# Mutating a nanobody against an AlpA family transcriptional regulator

The starting nanobody lays all three CDRs against its target, an AlpA family transcriptional regulator from Burkholderiales. CDR1 meets the helix end at Val25 and Thr26 only after a short approach across the surface, while CDR2 covers the following loop and CDR3 lies along another helix. Every structure and binding effect here comes from computation, with no measurement behind it.

Target: MQVVHSARSAVPRDRLLRLADVEAVTGCKKSTVYKLMKEGKFPACVRITSRMVAWPESAVLTWVQQRIGGALA

Starting nanobody: QVQLQESGGGLVQPGGSLRLSCAASGSISNIIFEGWYRQDPGKGRELVALINFLGELRYAGSVKGRFTISRDNAKNTVYLEMSSLKPEDTAVYYCNAYKVSRDIRLEEFWGQGTQVTVSS

Here is the predicted structure of the unmutated complex.
Amino acid sequence: MQVVHSARSAVPRDRLLRLADVEAVTGCKKSTVYKLMKEGKFPACVRITSRMVAWPESAVLTWVQQRIGGALA
Amino acid sequence: QVQLQESGGGLVQPGGSLRLSCAASGSISNIIFEGWYRQDPGKGRELVALINFLGELRYAGSVKGRFTISRDNAKNTVYLEMSSLKPEDTAVYYCNAYKVSRDIRLEEFWGQGTQVTVSS
Repeated sequence: MQVVHSARSAVPRDRLLRLADVEAVTGCKKSTVYKLMKEGKFPACVRITSRMVAWPESAVLTWVQQRIGGALA
Repeated sequence: QVQLQESGGGLVQPGGSLRLSCAASGSISNIIFEGWYRQDPGKGRELVALINFLGELRYAGSVKGRFTISRDNAKNTVYLEMSSLKPEDTAVYYCNAYKVSRDIRLEEFWGQGTQVTVSS
């Protein structure tokens, strides 16, 4: 029996991290995250609501990996 | 695969001091942060202290001013210096590490734990 195949490459939605989640996955203090954001040295957030922002988990972890392993770290 | 080995636990009188060590080995690149949790009998684990990839330190409020976390990168070892110990600090202390994998996933590792007992 031959069924229509679709490439199974769909990844579940990227988890959106609120600030507390960013602190938890990076070990950074809130003030450090804000400082890095103001300096343009942190991944851009996305707006969830008029008063709420979040960060894609993959973007935060990619940023961390680059800082740890990159020559510019 | 990261392996974490704790040492330095033991029995101490109130007001005493201990130094816990956590040696990391294996695939230790891309560690985001390392730290210590403790587990009281009948309770869940609580964060005690951590140090992250930027060298930034965090402490639980109950241990601020008494405990100090530090890292020796040459030995891949994290230390928890505990002073002014109280009976309430009695717990199993676990070393913990998080790393980012090559495929950008968060990975968590734990040691086996070391008992700290502060007897009155």

Numbering is sequential along each chain rather than by an antibody scheme. Mutations are always in the nanobody, and the residues they contact belong to the target. Each candidate is built on the best design so far, called the reference, and compared with it.

## The target's Ser58–Ile68 helix and Val25–Thr32 stretch

The first candidate combines Phe53→Ser, Leu54→Tyr and Leu106→Ile. Phe53 rests against Trp63, Val64, Arg67 and Ile68, Leu54 grazes Cys28 and Thr32, and Leu106 contacts Val25 and Leu61. Predicted binding is far weaker, with no reliable placement on the target. Stripping the ring from a largely hydrophobic patch is a plausible cause, though the mutations can't be separated.

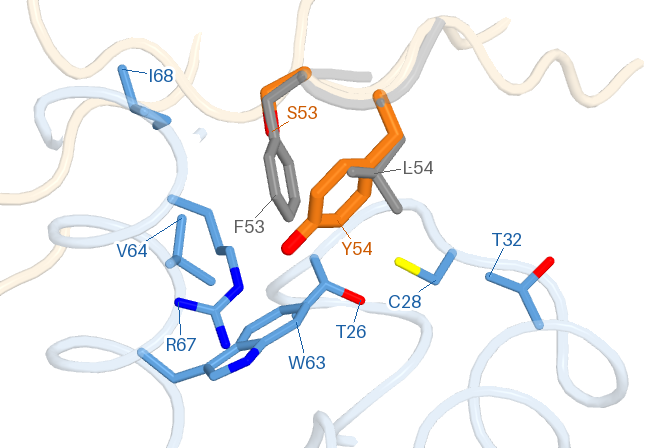
Phe53→Ser and Leu54→Tyr near the target's Cys28, Trp63, Val64 and Ile68, with old side chains gray, new ones orange and target residues blue. In every panel, a dashed line is a polar contact in that particular model; only those that persist from model to model count as bonds in the text.

Ile31→Met changes a CDR1 residue that only brushes Ile68. The prediction is essentially unchanged, and the reference stays. Methionine makes the same marginal contact, which suggests that this position contributes little.

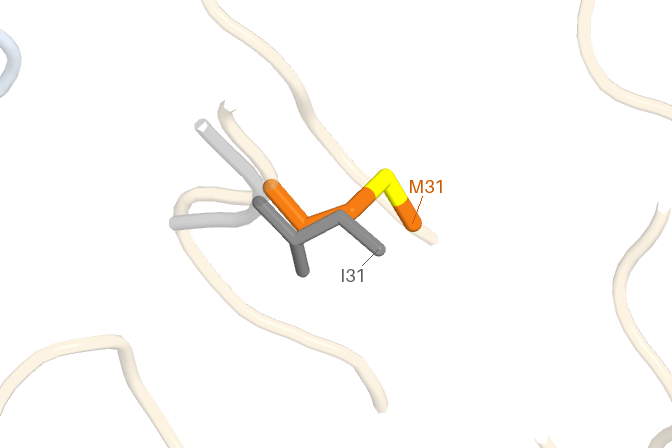
Ile31→Met, with no target residue close enough to draw.

Next come Phe33→Met, Leu54→Phe and Glu56→Asp. Phe33 covers Val25, Thr26 and Gly27, and Leu54 skims Cys28 and Thr32. Glu56 lies against Cys28, Lys29 and Thr32, hydrogen bonding to Thr32 and the Lys29 backbone. This candidate ranks far worse and has no dependable pose. All three changes face one short stretch of the target, and any could be responsible.

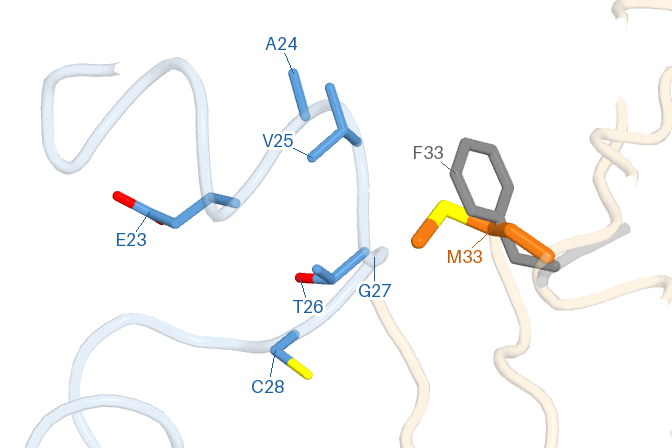
Phe33→Met beside target residues Glu23 through Cys28.

Ile32→Leu, Ser101→Ala and Leu106→Tyr arrive together. Ile32 touches Thr26 and Val64, Ser101's backbone hydrogen bonds to Gln65, and Leu106 meets Val25 and Leu61. The result comes out far behind in the prediction, without a settled binding mode. Alanine can still make a backbone bond, so the reshaped hydrophobic side chains seem likelier culprits.

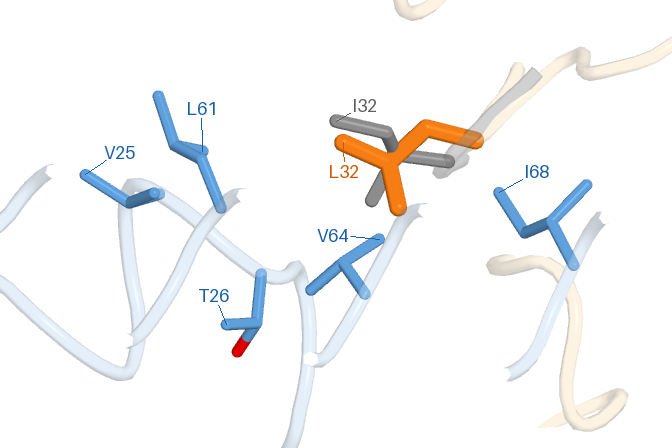
Ile32→Leu among the target's Val25, Thr26, Leu61, Val64 and Ile68.

Another candidate carries Ile31→Tyr, Phe53→Tyr and Ile104→Arg. Ile31 is at the edge of Ile68, Phe53 occupies the Trp63 patch, and Ile104 lies along Ser58, Leu61 and Thr62. Predicted binding is much weaker, and the nanobody's position is uncertain. Putting polar groups on two hydrophobic contacts may be the problem.

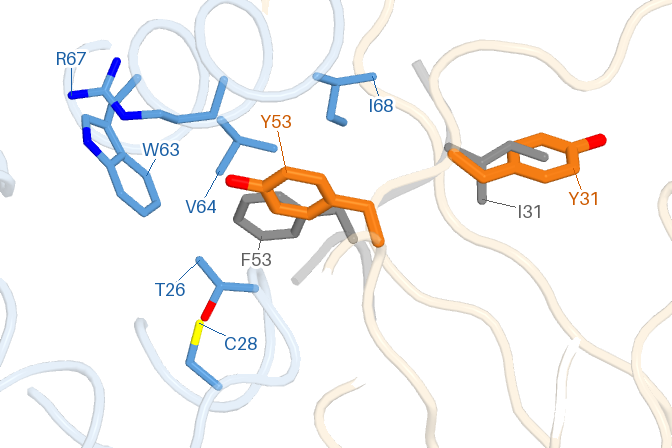
Phe53→Tyr and Ile31→Tyr near the target's Trp63, Val64, Arg67 and Ile68.

Glu56→Leu, Ile104→His and Arg105→Pro alter the hydrogen-bonding partner of Lys29 and Thr32, the contact along Ser58, Leu61 and Thr62, and a glancing contact with Leu61, respectively. The set ranks far worse and yields no trustworthy complex. Leucine's side chain cannot hydrogen bond and proline restricts the CDR3 backbone, so either could contribute.

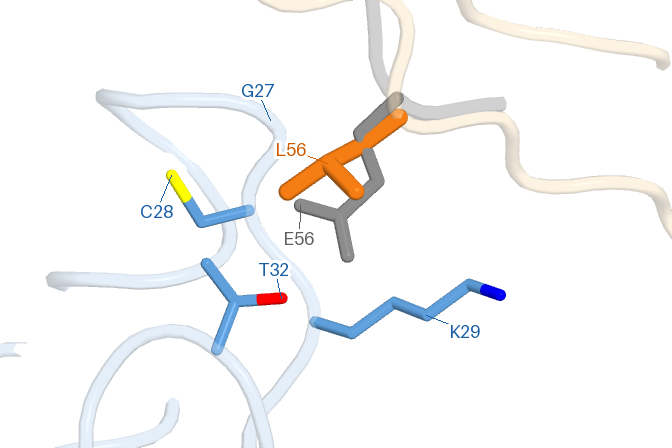
Glu56→Leu beside the target's Gly27, Cys28, Lys29 and Thr32.

## The target's Lys29 loop and neighboring helices

Leu57→Thr replaces a residue that hardly reaches Lys29. It finishes about level in the prediction and is not kept. Threonine is just as peripheral, so a smaller, more polar side chain apparently matters little here.

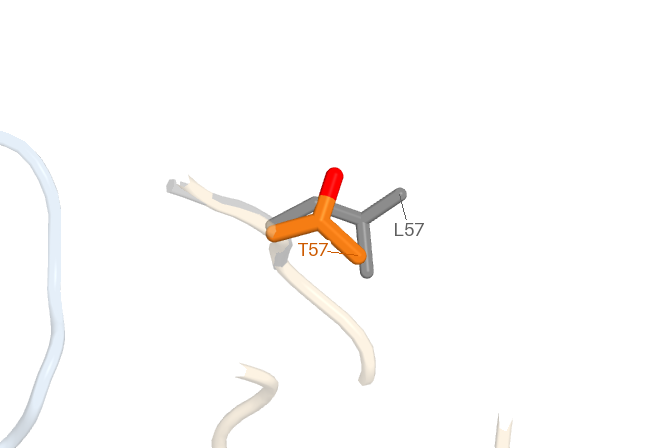
Leu57→Thr, with no target residue near enough to show.

Phe33→Met, Leu57→Tyr and Ile104→Glu follow. The old residues cover Val25 through Gly27, skim Lys29, and line Ser58, Leu61 and Thr62, respectively. This combination falls far behind in the prediction, and no clear pose emerges. A carboxylate beside Leu61 may be costly, but it isn't tested alone.

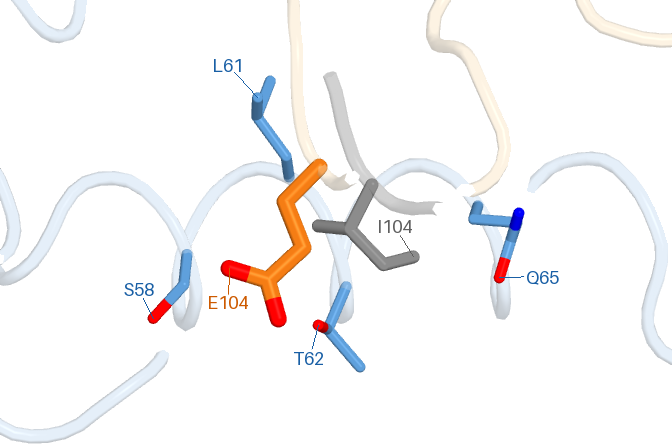
Ile104→Glu facing the target's Ser58, Leu61, Thr62 and Gln65.

Phe53→Tyr on its own adds just a hydroxyl to the ring that contacts Trp63, Val64, Arg67 and Ile68. Predicted binding is far weaker, and the complex can no longer be placed reliably. The site probably lacks room or a polar partner for that oxygen. This mutation could account for the earlier result with Ile31→Tyr and Ile104→Arg.

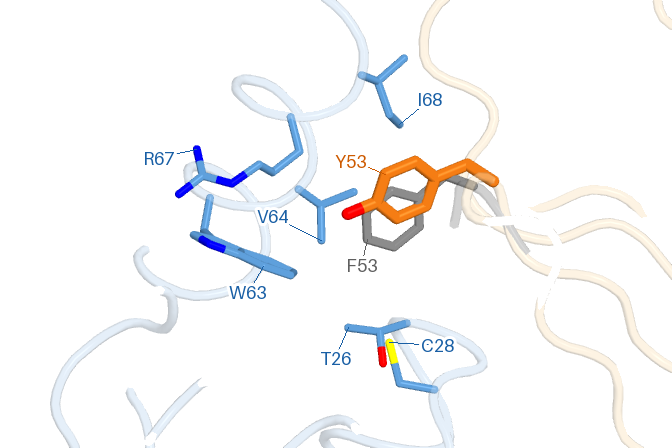
Phe53→Tyr against the target's Trp63, Val64, Arg67 and Ile68.

Ile28→Thr, Glu56→Phe and Ile104→Gly make up the next candidate. Ile28 has no consistent target contact, Glu56 bonds to Lys29 and Thr32, and Ile104 rests on the helix around Leu61. It ranks far worse, with its docking unresolved. Losing both a carboxylate and a hydrophobic side chain plausibly undermines separate parts of the interface.

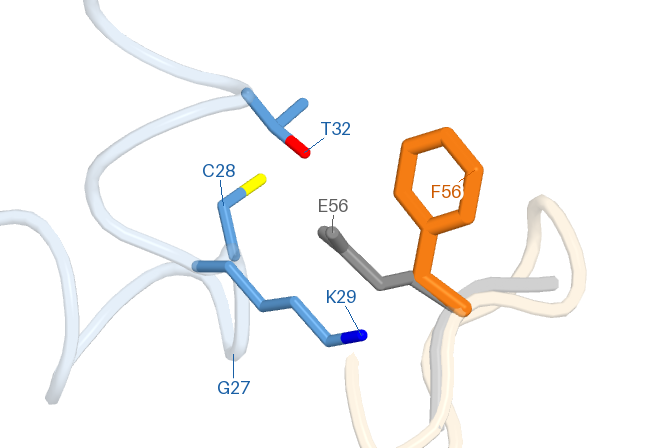
Glu56→Phe near the target's Gly27, Cys28, Lys29 and Thr32.

With Phe33→Tyr, Glu56→Leu and Val100→Ile, the affected contacts are Val25 through Gly27, the Lys29 and Thr32 hydrogen bonds, and Val100's fit against Leu61 and Gln65. Again predicted binding is much weaker and the pose is doubtful. Every candidate with a nonpolar residue at 56 has fared this way, though always with other mutations present.

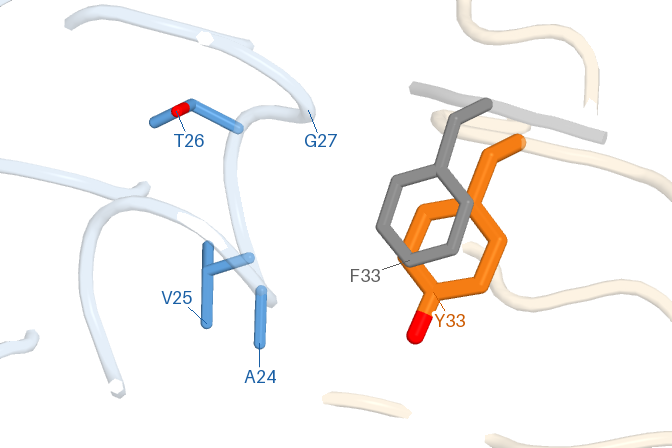
Phe33→Tyr beside the target's Ala24, Val25, Thr26 and Gly27.

Ile32→Arg, Leu50→Phe and Leu54→Ile change residues that sit between Thr26 and Val64, against Gly27, and just within reach of Cys28 and Thr32, respectively. The prediction puts this candidate far behind and gives no firm placement. A charge next to Val64 or a ring crowding Gly27 might explain it.

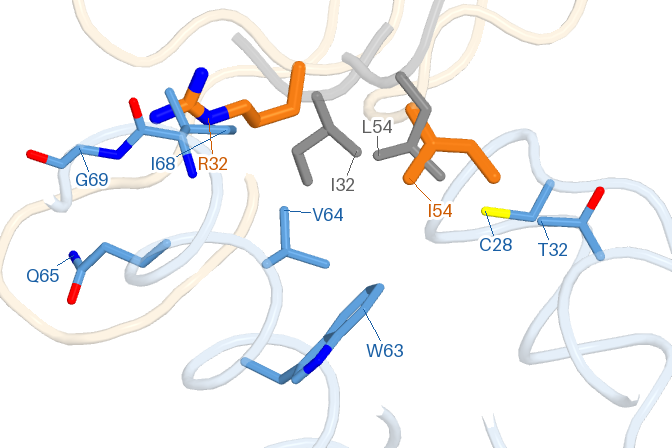
Ile32→Arg and Leu54→Ile near the target's Cys28, Thr32, Val64 and Ile68.

## Around the target's Val25 and Gly27

Leu106→Arg changes the CDR3 residue that spans Val25 and Leu61. It ranks better and becomes the reference. Arginine keeps the Val25 contact, presumably through its aliphatic stem, but loses Leu61. With no new interaction evident, the contacts don't explain the gain.

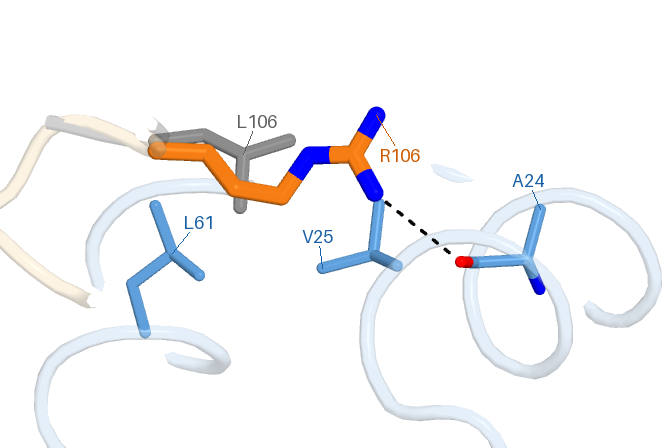
Leu106→Arg near the target's Ala24, Val25 and Leu61.

On that Arg106 background come Phe33→Arg, Glu56→Asp and Leu57→Thr, at the contact with Val25 through Gly27, the Lys29 and Thr32 hydrogen bonds, and the fringe of Lys29. Predicted binding is far weaker, with no convincing arrangement of the chains. Leu57→Thr was neutral earlier, which points toward the other mutations or the combination.

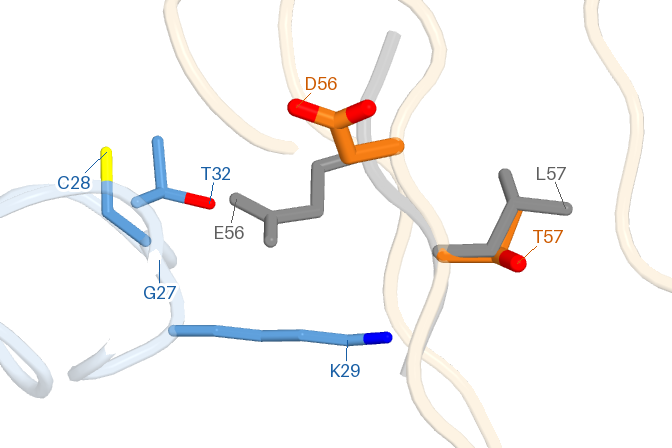
Glu56→Asp and Leu57→Thr beside the target's Gly27, Cys28, Lys29 and Thr32.

Asn52→Leu replaces a residue that nestles against Gly27 and hydrogen bonds to the backbone of Thr26 and Gly27. This single mutation ranks far worse, leaving the pose undetermined. Leucine is similar in size but has no amide, so it likely leaves those backbone groups without a partner.

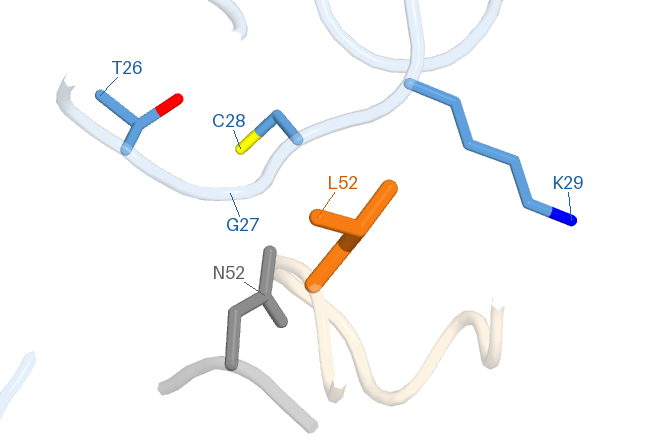
Asn52→Leu facing target residues Thr26 through Lys29.

Phe33→Arg, Glu56→Asp and Arg106→Leu are then combined. In the reference, Phe33 covers Val25 through Gly27, Glu56 bonds to Lys29 and Thr32, and Arg106 touches Val25. The candidate comes out ahead in the prediction and is the new reference. Arg33 trades the ring's contacts for a hydrogen bond to the Ala24 backbone, and the nanobody's Tyr98 now meets Val25. Asp56 preserves glutamate's interactions, while Leu106 regains Leu61.

Arginine may suit this spot because helix ends expose backbone carbonyls, but no mutation can take sole credit. The same Arg33 and Asp56 ranked far worse alongside Thr57 and Arg106, so context matters. One possibility is that arginines at 33 and 106 repel each other near Val25.

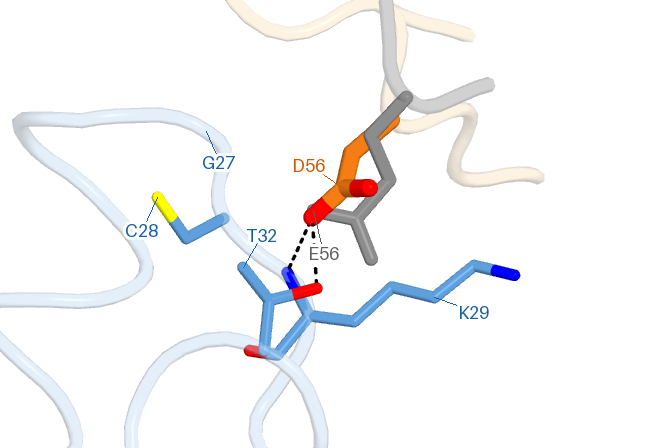
Glu56→Asp beside the target's Gly27, Cys28, Lys29 and Thr32.

## Along the target's Ser58–Ile68 helix

Ile31→Phe, Phe53→Ala and Leu106→Met alter the slight Ile68 contact, the ring on the Trp63 patch, and the bridge between Val25 and Leu61. Predicted binding is much weaker, and no pose is well supported. Alanine would leave the patch largely uncovered, which seems the likeliest cause.

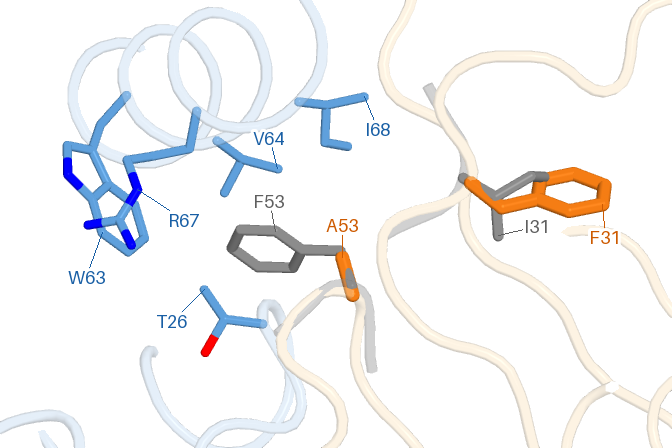
Phe53→Ala and Ile31→Phe near the target's Trp63, Val64, Arg67 and Ile68.

Ile104→Tyr puts a ring where isoleucine touches Ser58, Leu61 and Thr62. It ranks worse. Tyrosine keeps Thr62 and adds contact and a hydrogen bond with Gln65, but loses Ser58 and Leu61. The nanobody's Val100 also shifts from Val64 to Gln65. The new bond apparently doesn't repay the lost hydrophobic fit.

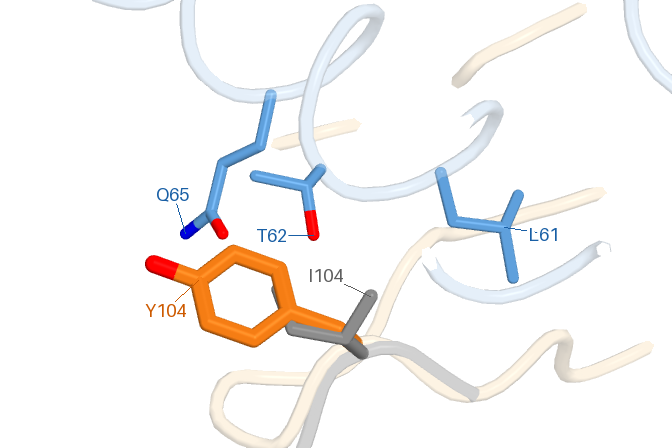
Ile104→Tyr near the target's Leu61, Thr62 and Gln65.

Ile31→Met, Phe53→Ala and Tyr98→Met change the marginal Ile68 contact, the ring against Trp63 and Val64, and the contact with Val25. The candidate lands far behind in the prediction, without a credible pose. Since Ile31→Met was neutral in the starting design, losing one or both aromatic rings is the probable cause.

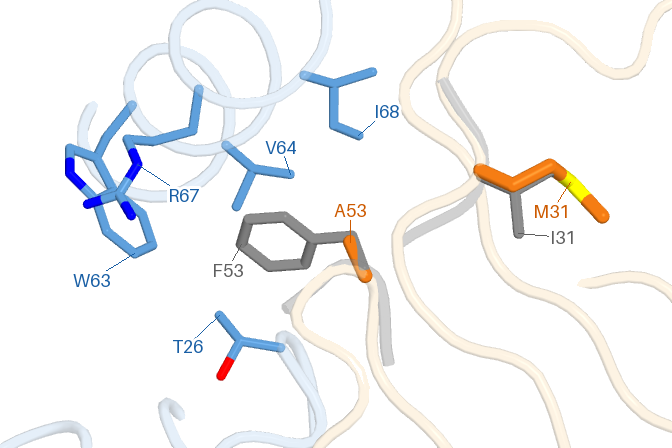
Phe53→Ala and Ile31→Met near the target's Trp63, Val64, Arg67 and Ile68.

## The resulting interface

The best design differs from the start only by Phe33→Arg and Glu56→Asp, since position 106 is back to leucine. Its predicted binding is far stronger than the starting design's, and its interface is modelled with confidence.

Final nanobody: QVQLQESGGGLVQPGGSLRLSCAASGSISNIIREGWYRQDPGKGRELVALINFLGDLRYAGSVKGRFTISRDNAKNTVYLEMSSLKPEDTAVYYCNAYKVSRDIRLEEFWGQGTQVTVSS

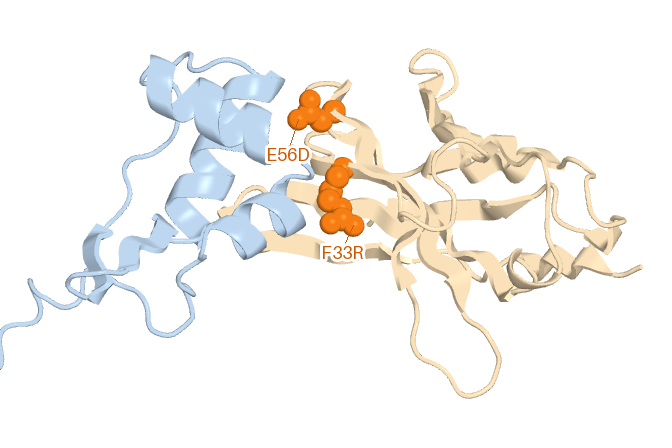
The whole final complex, with the target pale blue, the nanobody pale orange and the side chains that differ from the start as orange spheres.

The predictions favor polar partners for the target's backbone from Ala24 to Lys29. The nanobody's Asn52 has the clearest support. A carboxylate at 56 bonds to Lys29 and Thr32, and Arg33 reaches Ala24, although Arg33 and Asp56 are favored only as a pair in the Leu57 and Leu106 background.

On the target's Ser58–Ile68 helix, the predictions favor close hydrophobic fit: phenylalanine at nanobody position 53 for the Trp63 patch, and isoleucine over tyrosine at 104. The nanobody's Ile32, Leu50, Tyr98 and Val100 complete the modelled packing, though none is tested alone. Position 106 accommodates leucine or arginine depending on context, and 31 and 57 tolerate the modest changes tried singly.

The predictions argue against adding a hydroxyl to the ring at 53, removing the amide at 52, or giving up the Leu61 contact at 104 for a hydrogen bond. Shrinking 53 or making 56 nonpolar also looks unfavorable, on evidence from combinations only. The nanobody's Arg105 remains close to the target's Arg13, a possible repulsion that no candidate tests in isolation.